Biochemist: The target is an Fe2OG dioxygenase domain-containing protein from Cyanobacteriota.

Target sequence: MPIDTWFPLAVSRNLLTPDPALHERMVAQIFQWRGDLWANPSGESAWTGDMNGVALVHEHPDFAWLRSQVEVEALQFCQALGFQTEALQLWIQRSWPVVSEPGQSIGAHHHPNAHLSAIYYLNGSGDPELGALRIFDDRPRNELVPGLAVGYGEVIAEEAALNQAWIDYPPQAGLLLLFPASTRHGVTENLTDLTRLSVSFDLYLTARSATELAPEYLAPPVNRWSPIQLR

Starting minibinder sequence: MKYFKFIEELPSGILKYAAEDKKGKIYKLHIQEYDKYYKVVVLLPNGERVKARVPNTPDGLEIAQEVGEEIVEKYL

Computed backbone of the complex, before any changes:
């Protein structure tokens, strides 16, 4: 039976190969930032740098290569989505490390203050038990009856490509993922004895000039915004 | 345990078990002890994770194992 599918979610996926010495410096720096004392919501939650004062990883010299890769991939992703990127300015808003020890996870969420999310895995060999990025279907268009397309052993077949409630991206060293920041996602529990390491980025889009380049949808470049004096 | 067989204890303290249904599908059980509870995670063959928490009492591990068994019973 021929079936057309339309309006896919786009996720960029690129496997990078950092210099081994640079990789080791990134790993060491992430553990330095985490330190010995963690501020987590619970023992089951991964440590995230953005909740611990580490939100500008891309400004650190040891992350300059990763920053450049994210910048290139973000531009290419916008082009692949069909945007004329000459009219856009891309910004790295925040970047932070994530450390998931055995048993830890990150619950489902999205990033309402960004336009693109990027995640770079420092380690992993493709084992989802280390803690996969799980992306959820926010609009289960084909479920026909609310909730019919969920549940192992229920009505839905195990491999239902047109009714997947979620997709996993297992950790793999060097894997860089980009996707729209509105995409609901989480990190599954680390069920291994290894530490899962990644770096996340929030990216933002504006007009390239202070004048409106398009209809009112794009804000002007962030460096043109005026702060309101609090006095 | 009726369905799950013990596989190993990881250095982190996670206890690993596995079970198999008649079609050869593999179910995994992971139990981890925290200060106040045992966390139970059952991995279903499609990647779905069913989770529970059992108070960390002298019998807590046995109860956590029984919870894992109850979760997979409807599939076996």
């Amino acid at each position: 039976m021929p079936i057309d599918t339309w309006f896919p979610l786009a996720v960029s996926r690129n496997l990078l190969t950092p210099d081994p010495a640079l990789h080791e410096r990134m790993v060491a720096q992430i553990f330095q930032w985490r330190g010995d004392l963690w501020a987590n919501p619970s023992g089951e939650s991964a440590w995230t740098g953005d909740m611990n004062g580490v939100a500008l990883v891309h400004e650190h010299p040891d992350f300059a290569w990763l920053r450049s890769q994210v910048e290139v991939e973000a531009l290419q992703f916008c082009q692949a989505l069909g945007f004329q990127t000459e009219a856009l300015q891309l910004w790295i808003q925040r970047s932070w490390p994530v450390v998931s020890e055995p048993g830890q996870s990150i619950g489902a969420h999205h990033h309402p203050n960004a336009h693109l999310s990027a995640i770079y895995y420092l380690n992993g060999s493709g084992d989802p038990e280390l803690g996969a990025l799980r992306i959820f279907d926010d609009r289960p268009r084909n479920e026909l009856v609310p909730g019919l397309a969920v549940g192992y052993g229920e009505v839905i077949a195990e491999e239902a490509a047109l009714n997947q409630a979620w997709i996993d991206y297992p950790p793999q060293a060097g894997l860089l993922l980009l996707f729209p920041a509105s995409t609901r996602h989480g990190v599954t529990e680390n069920l291994t004895d290894l530490t899962r390491l990644s770096v996340s980025f929030d990216l933002y889009l504006t007009a390239r000039s202070a004048t409106e380049l398009a209809p009112e949808y794009l804000a002007p470049p962030v460096n043109r915004w005026s702060p309101i004096q609090l006095r | 345990m009726k369905y799950f067989k013990f596989i190993e204890e990881l250095p982190s303290g996670i206890l690993k078990y596995a079970a198999e249904d008649k079609k050869g599908k593999i179910y995994k059980l992971h139990i981890q002890e925290y200060d106040k509870y045992y966390k139970v995670v059952v991995l279903l063959p499609n990647g779905e994770r069913v989770k529970a928490r059992v108070p960390n009492t002298p019998d807590g591990l046995e109860i956590a194992q029984e919870v894992g068994e109850e979760i997979v019973e409807k599939y076996l």

Structural biologist: The structures and the effect of every substitution are computed predictions, not measurements.

Biochemist: What does L43R, in the binder's fourth strand, do?

Structural biologist: Predicted binding is greatly reduced. Leu43 rests against target Glu129, so arginine might seem a natural partner, but this design has no reliable bound arrangement. The site may need compact hydrophobic packing more than an opposite charge. The starting sequence remains the baseline.

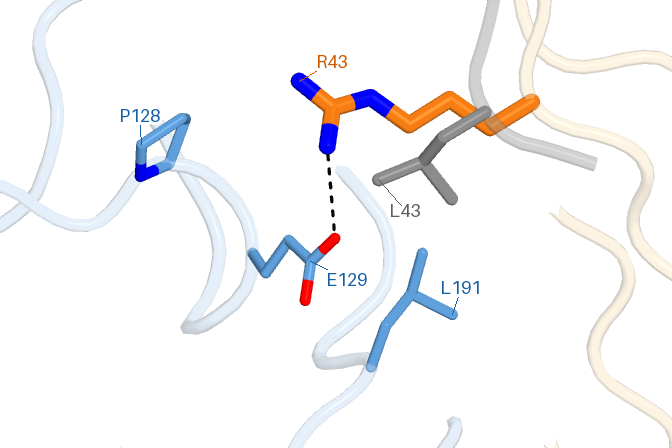
L43R, with the old side chain in gray, the new one in orange, and target Pro128, Glu129 and Leu191 in blue. Only one of the repeated predictions is pictured each time, with dashes for its possible hydrogen bonds; the text counts only contacts that most of the models share.

Biochemist: How about K25R in the third strand, together with Y75W in the helix?

Structural biologist: The pair improves predicted binding and becomes the baseline. Binder Tyr75 lies against target Tyr152, and the larger tryptophan also reaches Gly153. Binder Lys25 has a salt bridge to target Glu158, whereas Arg25 here only grazes Glu158 and Tyr152. The broader ring may explain the gain, but neither substitution is tested alone.

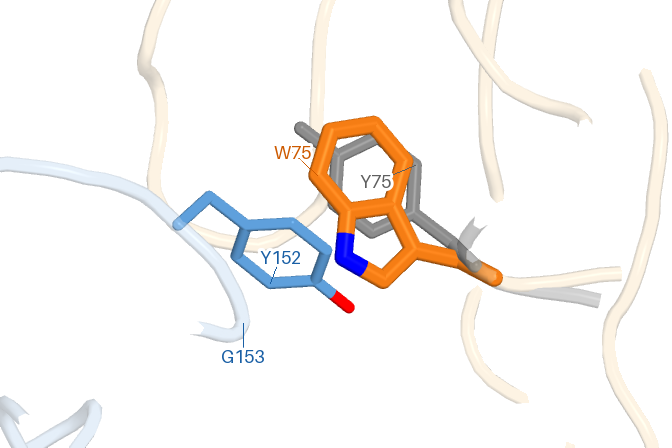
Y75W beside target Tyr152 and Gly153.

Biochemist: And Y27V, further along the third strand?

Structural biologist: Predicted binding is reduced, so Tyr27 stays. It packs against target Tyr152 and hydrogen-bonds to it, while the short valine does neither. Binder Pro45, Asn46 and Glu48 also lose their contacts with Tyr152, suggesting that Tyr27 holds a whole cluster together.

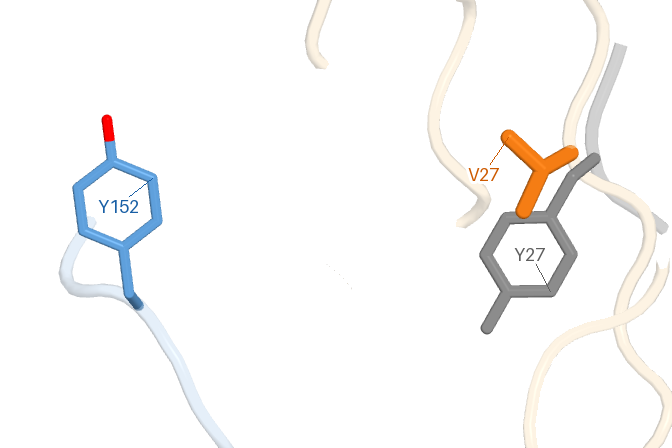
Y27V with target Tyr152.

Biochemist: What happens with V41I in the fourth strand?

Structural biologist: Predicted binding is essentially unchanged. Valine touches target Leu191, while isoleucine, one carbon larger, touches Glu189. Binder Leu43 picks up target Leu191, and binder Trp75 loses target Gly153. These exchanges appear to cancel out, and the baseline keeps valine.

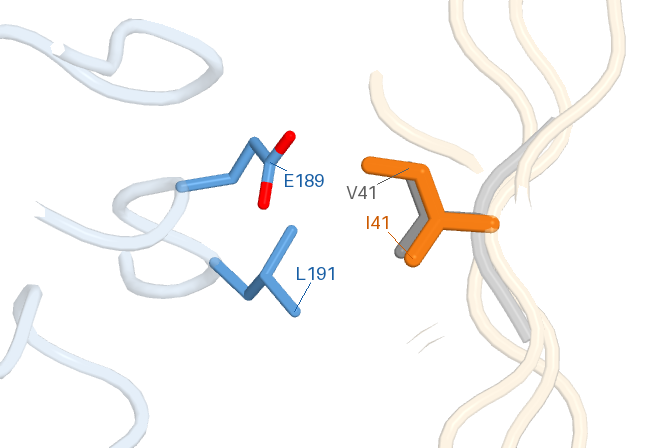
V41I near target Glu189 and Leu191.

Biochemist: What about H30L, in the third strand?

Structural biologist: That sharply reduces predicted binding and is dropped. Binder His30 sits against target Leu191, but with leucine there is no convincing placement on the target. Two leucines would seem compatible, so perhaps the branched side chain is a poor replacement for a flat ring.

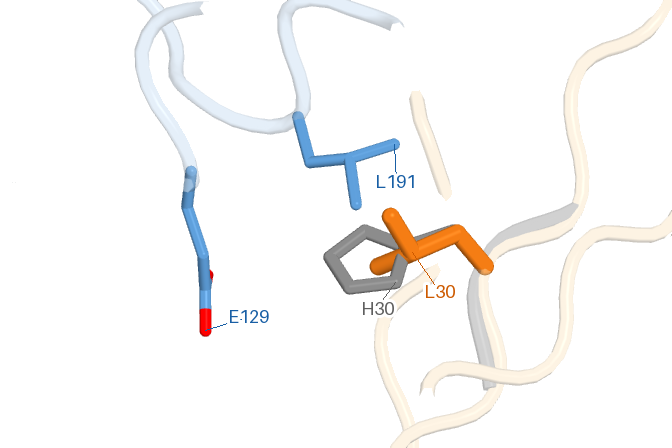
H30L laid onto the earlier design's pose, with target Glu129 and Leu191.

Biochemist: How does G47I fare in the fifth strand?

Structural biologist: Predicted binding is greatly reduced. The backbone of binder Gly47 hydrogen-bonds to target Arg134, and isoleucine trades that bond for packing against Trp166. Binder Arg49 also loses its hydrogen bond to target Thr188, and binder Trp75 its contact with target Gly153. Glycine, which stays, may allow a backbone shape or close approach that isoleucine cannot.

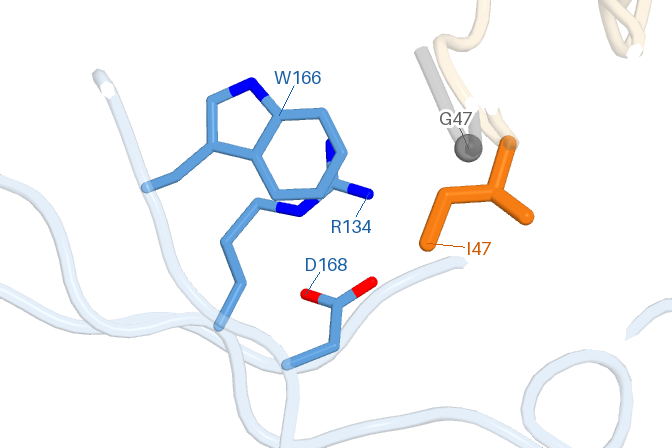
G47I among target Arg134, Trp166 and Asp168.

Biochemist: Back at position 30, what does H30F give?

Structural biologist: Improved predicted binding, and a new baseline. Phenylalanine meets target Leu191 as histidine does, while binder Trp75 loses target Gly153, so the contacts alone don't explain the gain. Taken with H30L, it suggests that this site prefers a flat ring, especially a nonpolar one.

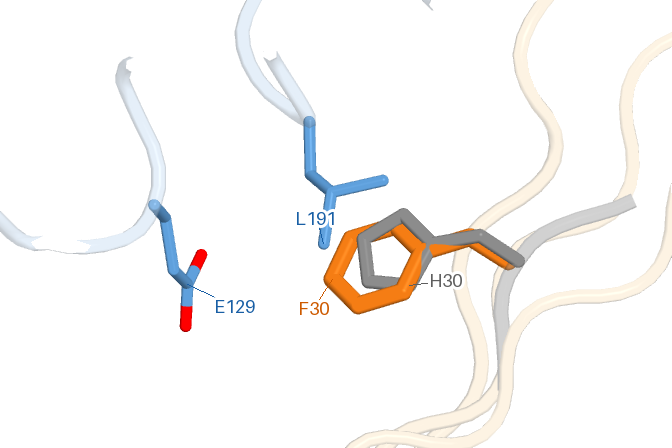
H30F next to target Glu129 and Leu191.

Biochemist: And K28R, in the same strand?

Structural biologist: Predicted binding is reduced, and lysine is retained. Both side chains form a salt bridge with target Glu129, leaving no obvious cause. Arginine's bulkier tip may fit less comfortably despite carrying the same charge.

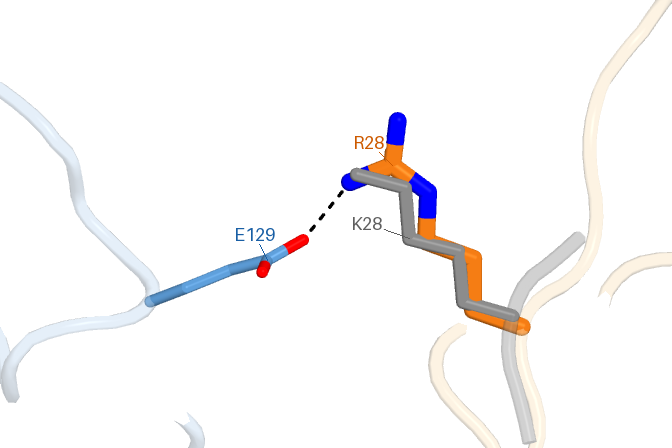
K28R with target Glu129.

Biochemist: What is the effect of I14A in the second strand?

Structural biologist: A large reduction in predicted binding. Binder Ile14 packs against target Pro102, whereas alanine makes no lasting contact. Binder Ser12 also loses Pro102, and binder Tyr34 loses target Gly43. Hydrophobic bulk against the proline ring probably helps seat the binder, and Ile14 stays.

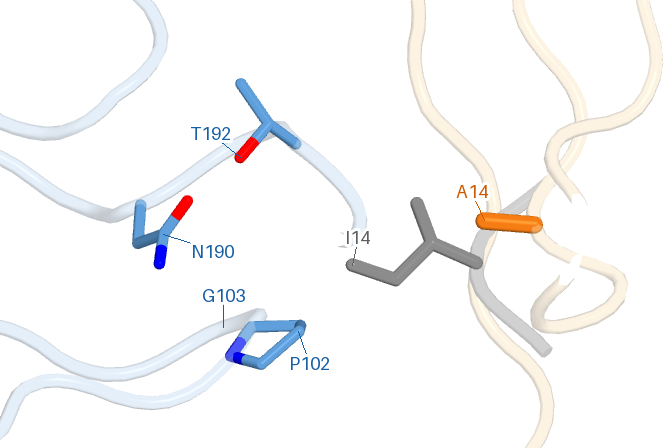
I14A near target Pro102, Gly103, Asn190 and Thr192.

Biochemist: Returning to position 43, how does L43H compare with the baseline?

Structural biologist: Its predicted binding is reduced. Histidine only brushes target Glu129, where leucine packs, and binder Arg49 loses its hydrogen bond to target Thr188, although binder Trp75 regains target Gly153. Both polar replacements fall short, which suggests that leucine's shape and nonpolar surface matter. Leucine is kept.

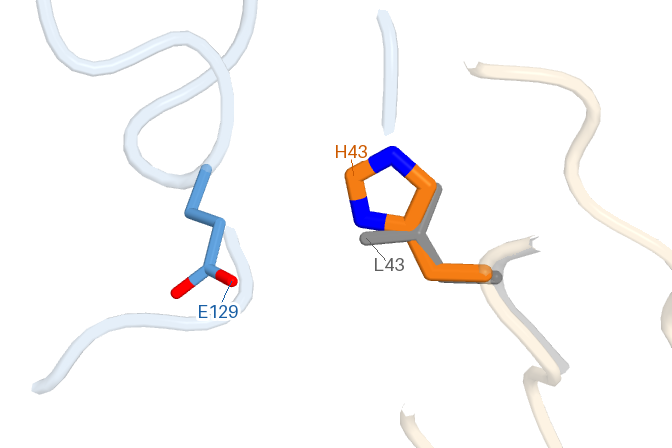
L43H beside target Glu129.

Biochemist: What about P11K, in the loop after the first strand?

Structural biologist: Predicted binding is improved, and this design becomes the baseline. Lysine preserves proline's packing against target Asp193 and adds a backbone hydrogen bond to it, while binder Leu10 gains contact with that aspartate too. No salt bridge appears there, so the benefit may come from the backbone: unlike proline, lysine has an amide hydrogen and freedom to adjust.

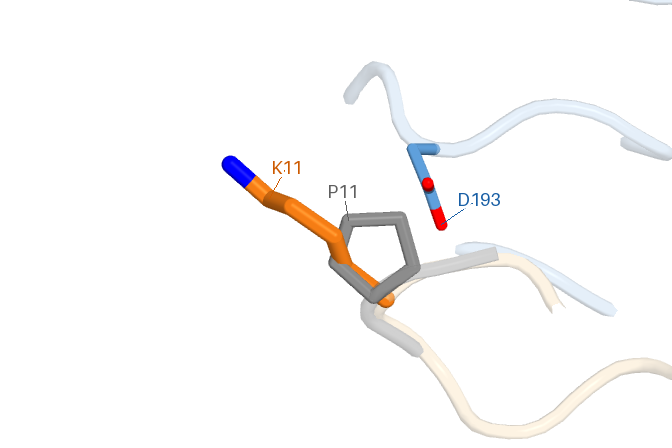
P11K with target Asp193.

Biochemist: How does D21P, in the second strand, turn out?

Structural biologist: It reduces predicted binding and is not kept. Binder Asp21 only skims target Tyr152, and proline has no stable contact, but binder Tyr27 and Leu44 both lose their hold on Tyr152. Proline disrupts strand hydrogen bonding, so it may distort the sheet that positions them.

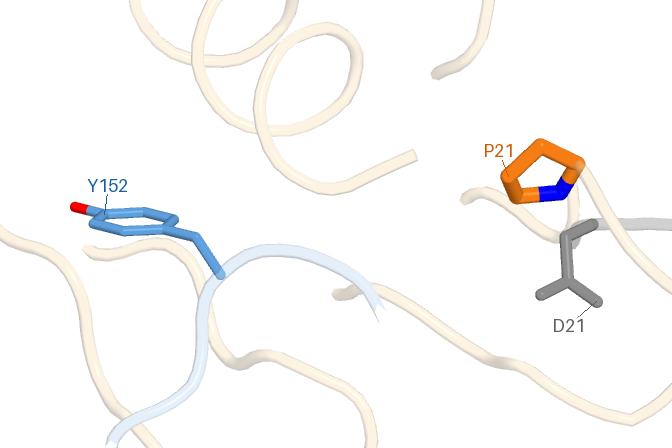
D21P near target Tyr152.

Biochemist: What if K39N in the fourth strand is combined with R53G in the fifth?

Structural biologist: Predicted binding is strongly reduced, so the baseline stands. Binder Lys39 forms salt bridges with target Glu44 and Glu189, and binder Arg53 forms another with Glu44. Asparagine scarcely reaches Glu44, and glycine has no steady contact. Losing positive charge at this acidic patch is the likely cause, though the two effects cannot be separated.

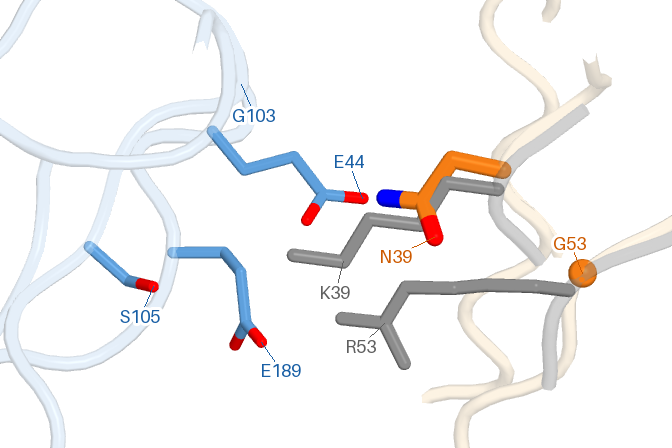
K39N and R53G with target Glu44, Gly103, Ser105 and Glu189.

Biochemist: And R49P, also in the fifth strand?

Structural biologist: Predicted binding is reduced. Binder Arg49 hydrogen-bonds to target Thr188 and the backbones of Pro128 and Glu189, forms a salt bridge with Glu189, and lies against Thr188, Glu189 and Leu191. Proline merely grazes target Arg134, and binder Leu43 loses target Glu129. A new salt bridge from binder Lys16 to Glu129, and removal of a like charge near Arg134, may soften the loss. Arginine stays.

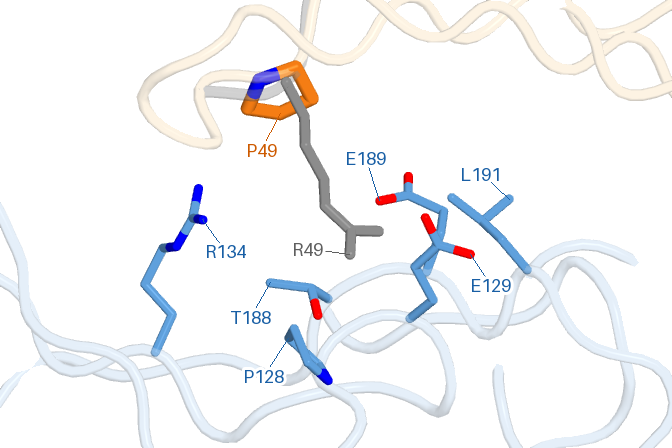
R49P among target Pro128, Glu129, Arg134, Thr188, Glu189 and Leu191.

Biochemist: What comes of L10N in the first strand, with R25E in the third?

Structural biologist: Together they greatly reduce predicted binding, and neither is kept. Binder Leu10 contacts target Thr192 and Asp193, but asparagine retains only Asp193. In this baseline, binder Arg25 has a salt bridge to target Glu158, which glutamate loses and would be expected to repel. The binder shifts, and its Ser12 and Tyr27 lose their hydrogen bonds to target Asp193 and Tyr152, respectively. Either substitution, or both, could be responsible.

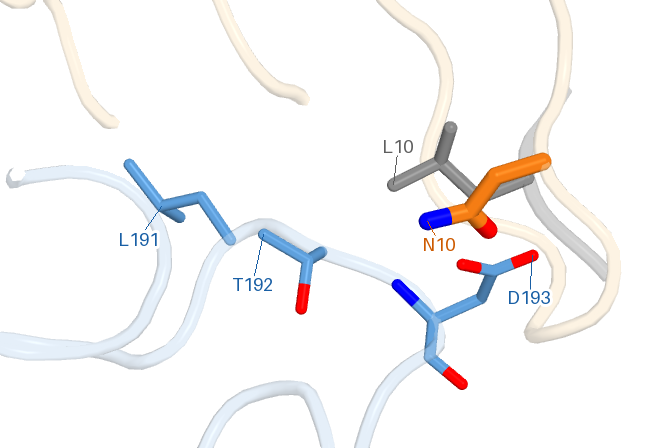
L10N beside target Leu191, Thr192 and Asp193.

Biochemist: Which design is best overall?

Structural biologist: The one carrying P11K, K25R, H30F and Y75W, whose predicted binding is greatly improved over the start.

Final sequence: MKYFKFIEELKSGILKYAAEDKKGRIYKLFIQEYDKYYKVVVLLPNGERVKARVPNTPDGLEIAQEVGEEIVEKWL

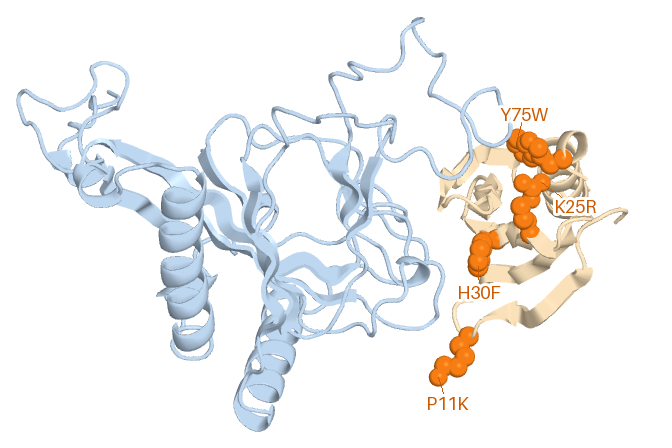
The whole final complex, with the target in pale blue, the binder in pale orange, and side chains that differ from the start as orange spheres.

Biochemist: So what does this target want from a binder?

Structural biologist: The predictions favor positive side chains facing its glutamates: binder Lys39 and Arg53 at target Glu44, binder Lys39, Arg49 and the untested Lys51 at Glu189, and binder Arg25 at Glu158. Opposite target Glu129, they prefer lysine to arginine at binder position 28.

They also favor well-shaped packing, with binder Ile14 on target Pro102, binder Phe30 on target Leu191, and the binder's aromatic Tyr27 and Trp75 around target Tyr152. Binder Gly47 and Lys11 supply backbone hydrogen bonds to target Arg134 and Asp193.

In the binder, the predictions argue against shrinking positions 14 or 27, replacing the ring at 30 with leucine, putting polar residues at 43, adding bulk at 47, placing proline in the strands, or stripping positive charge from the interface.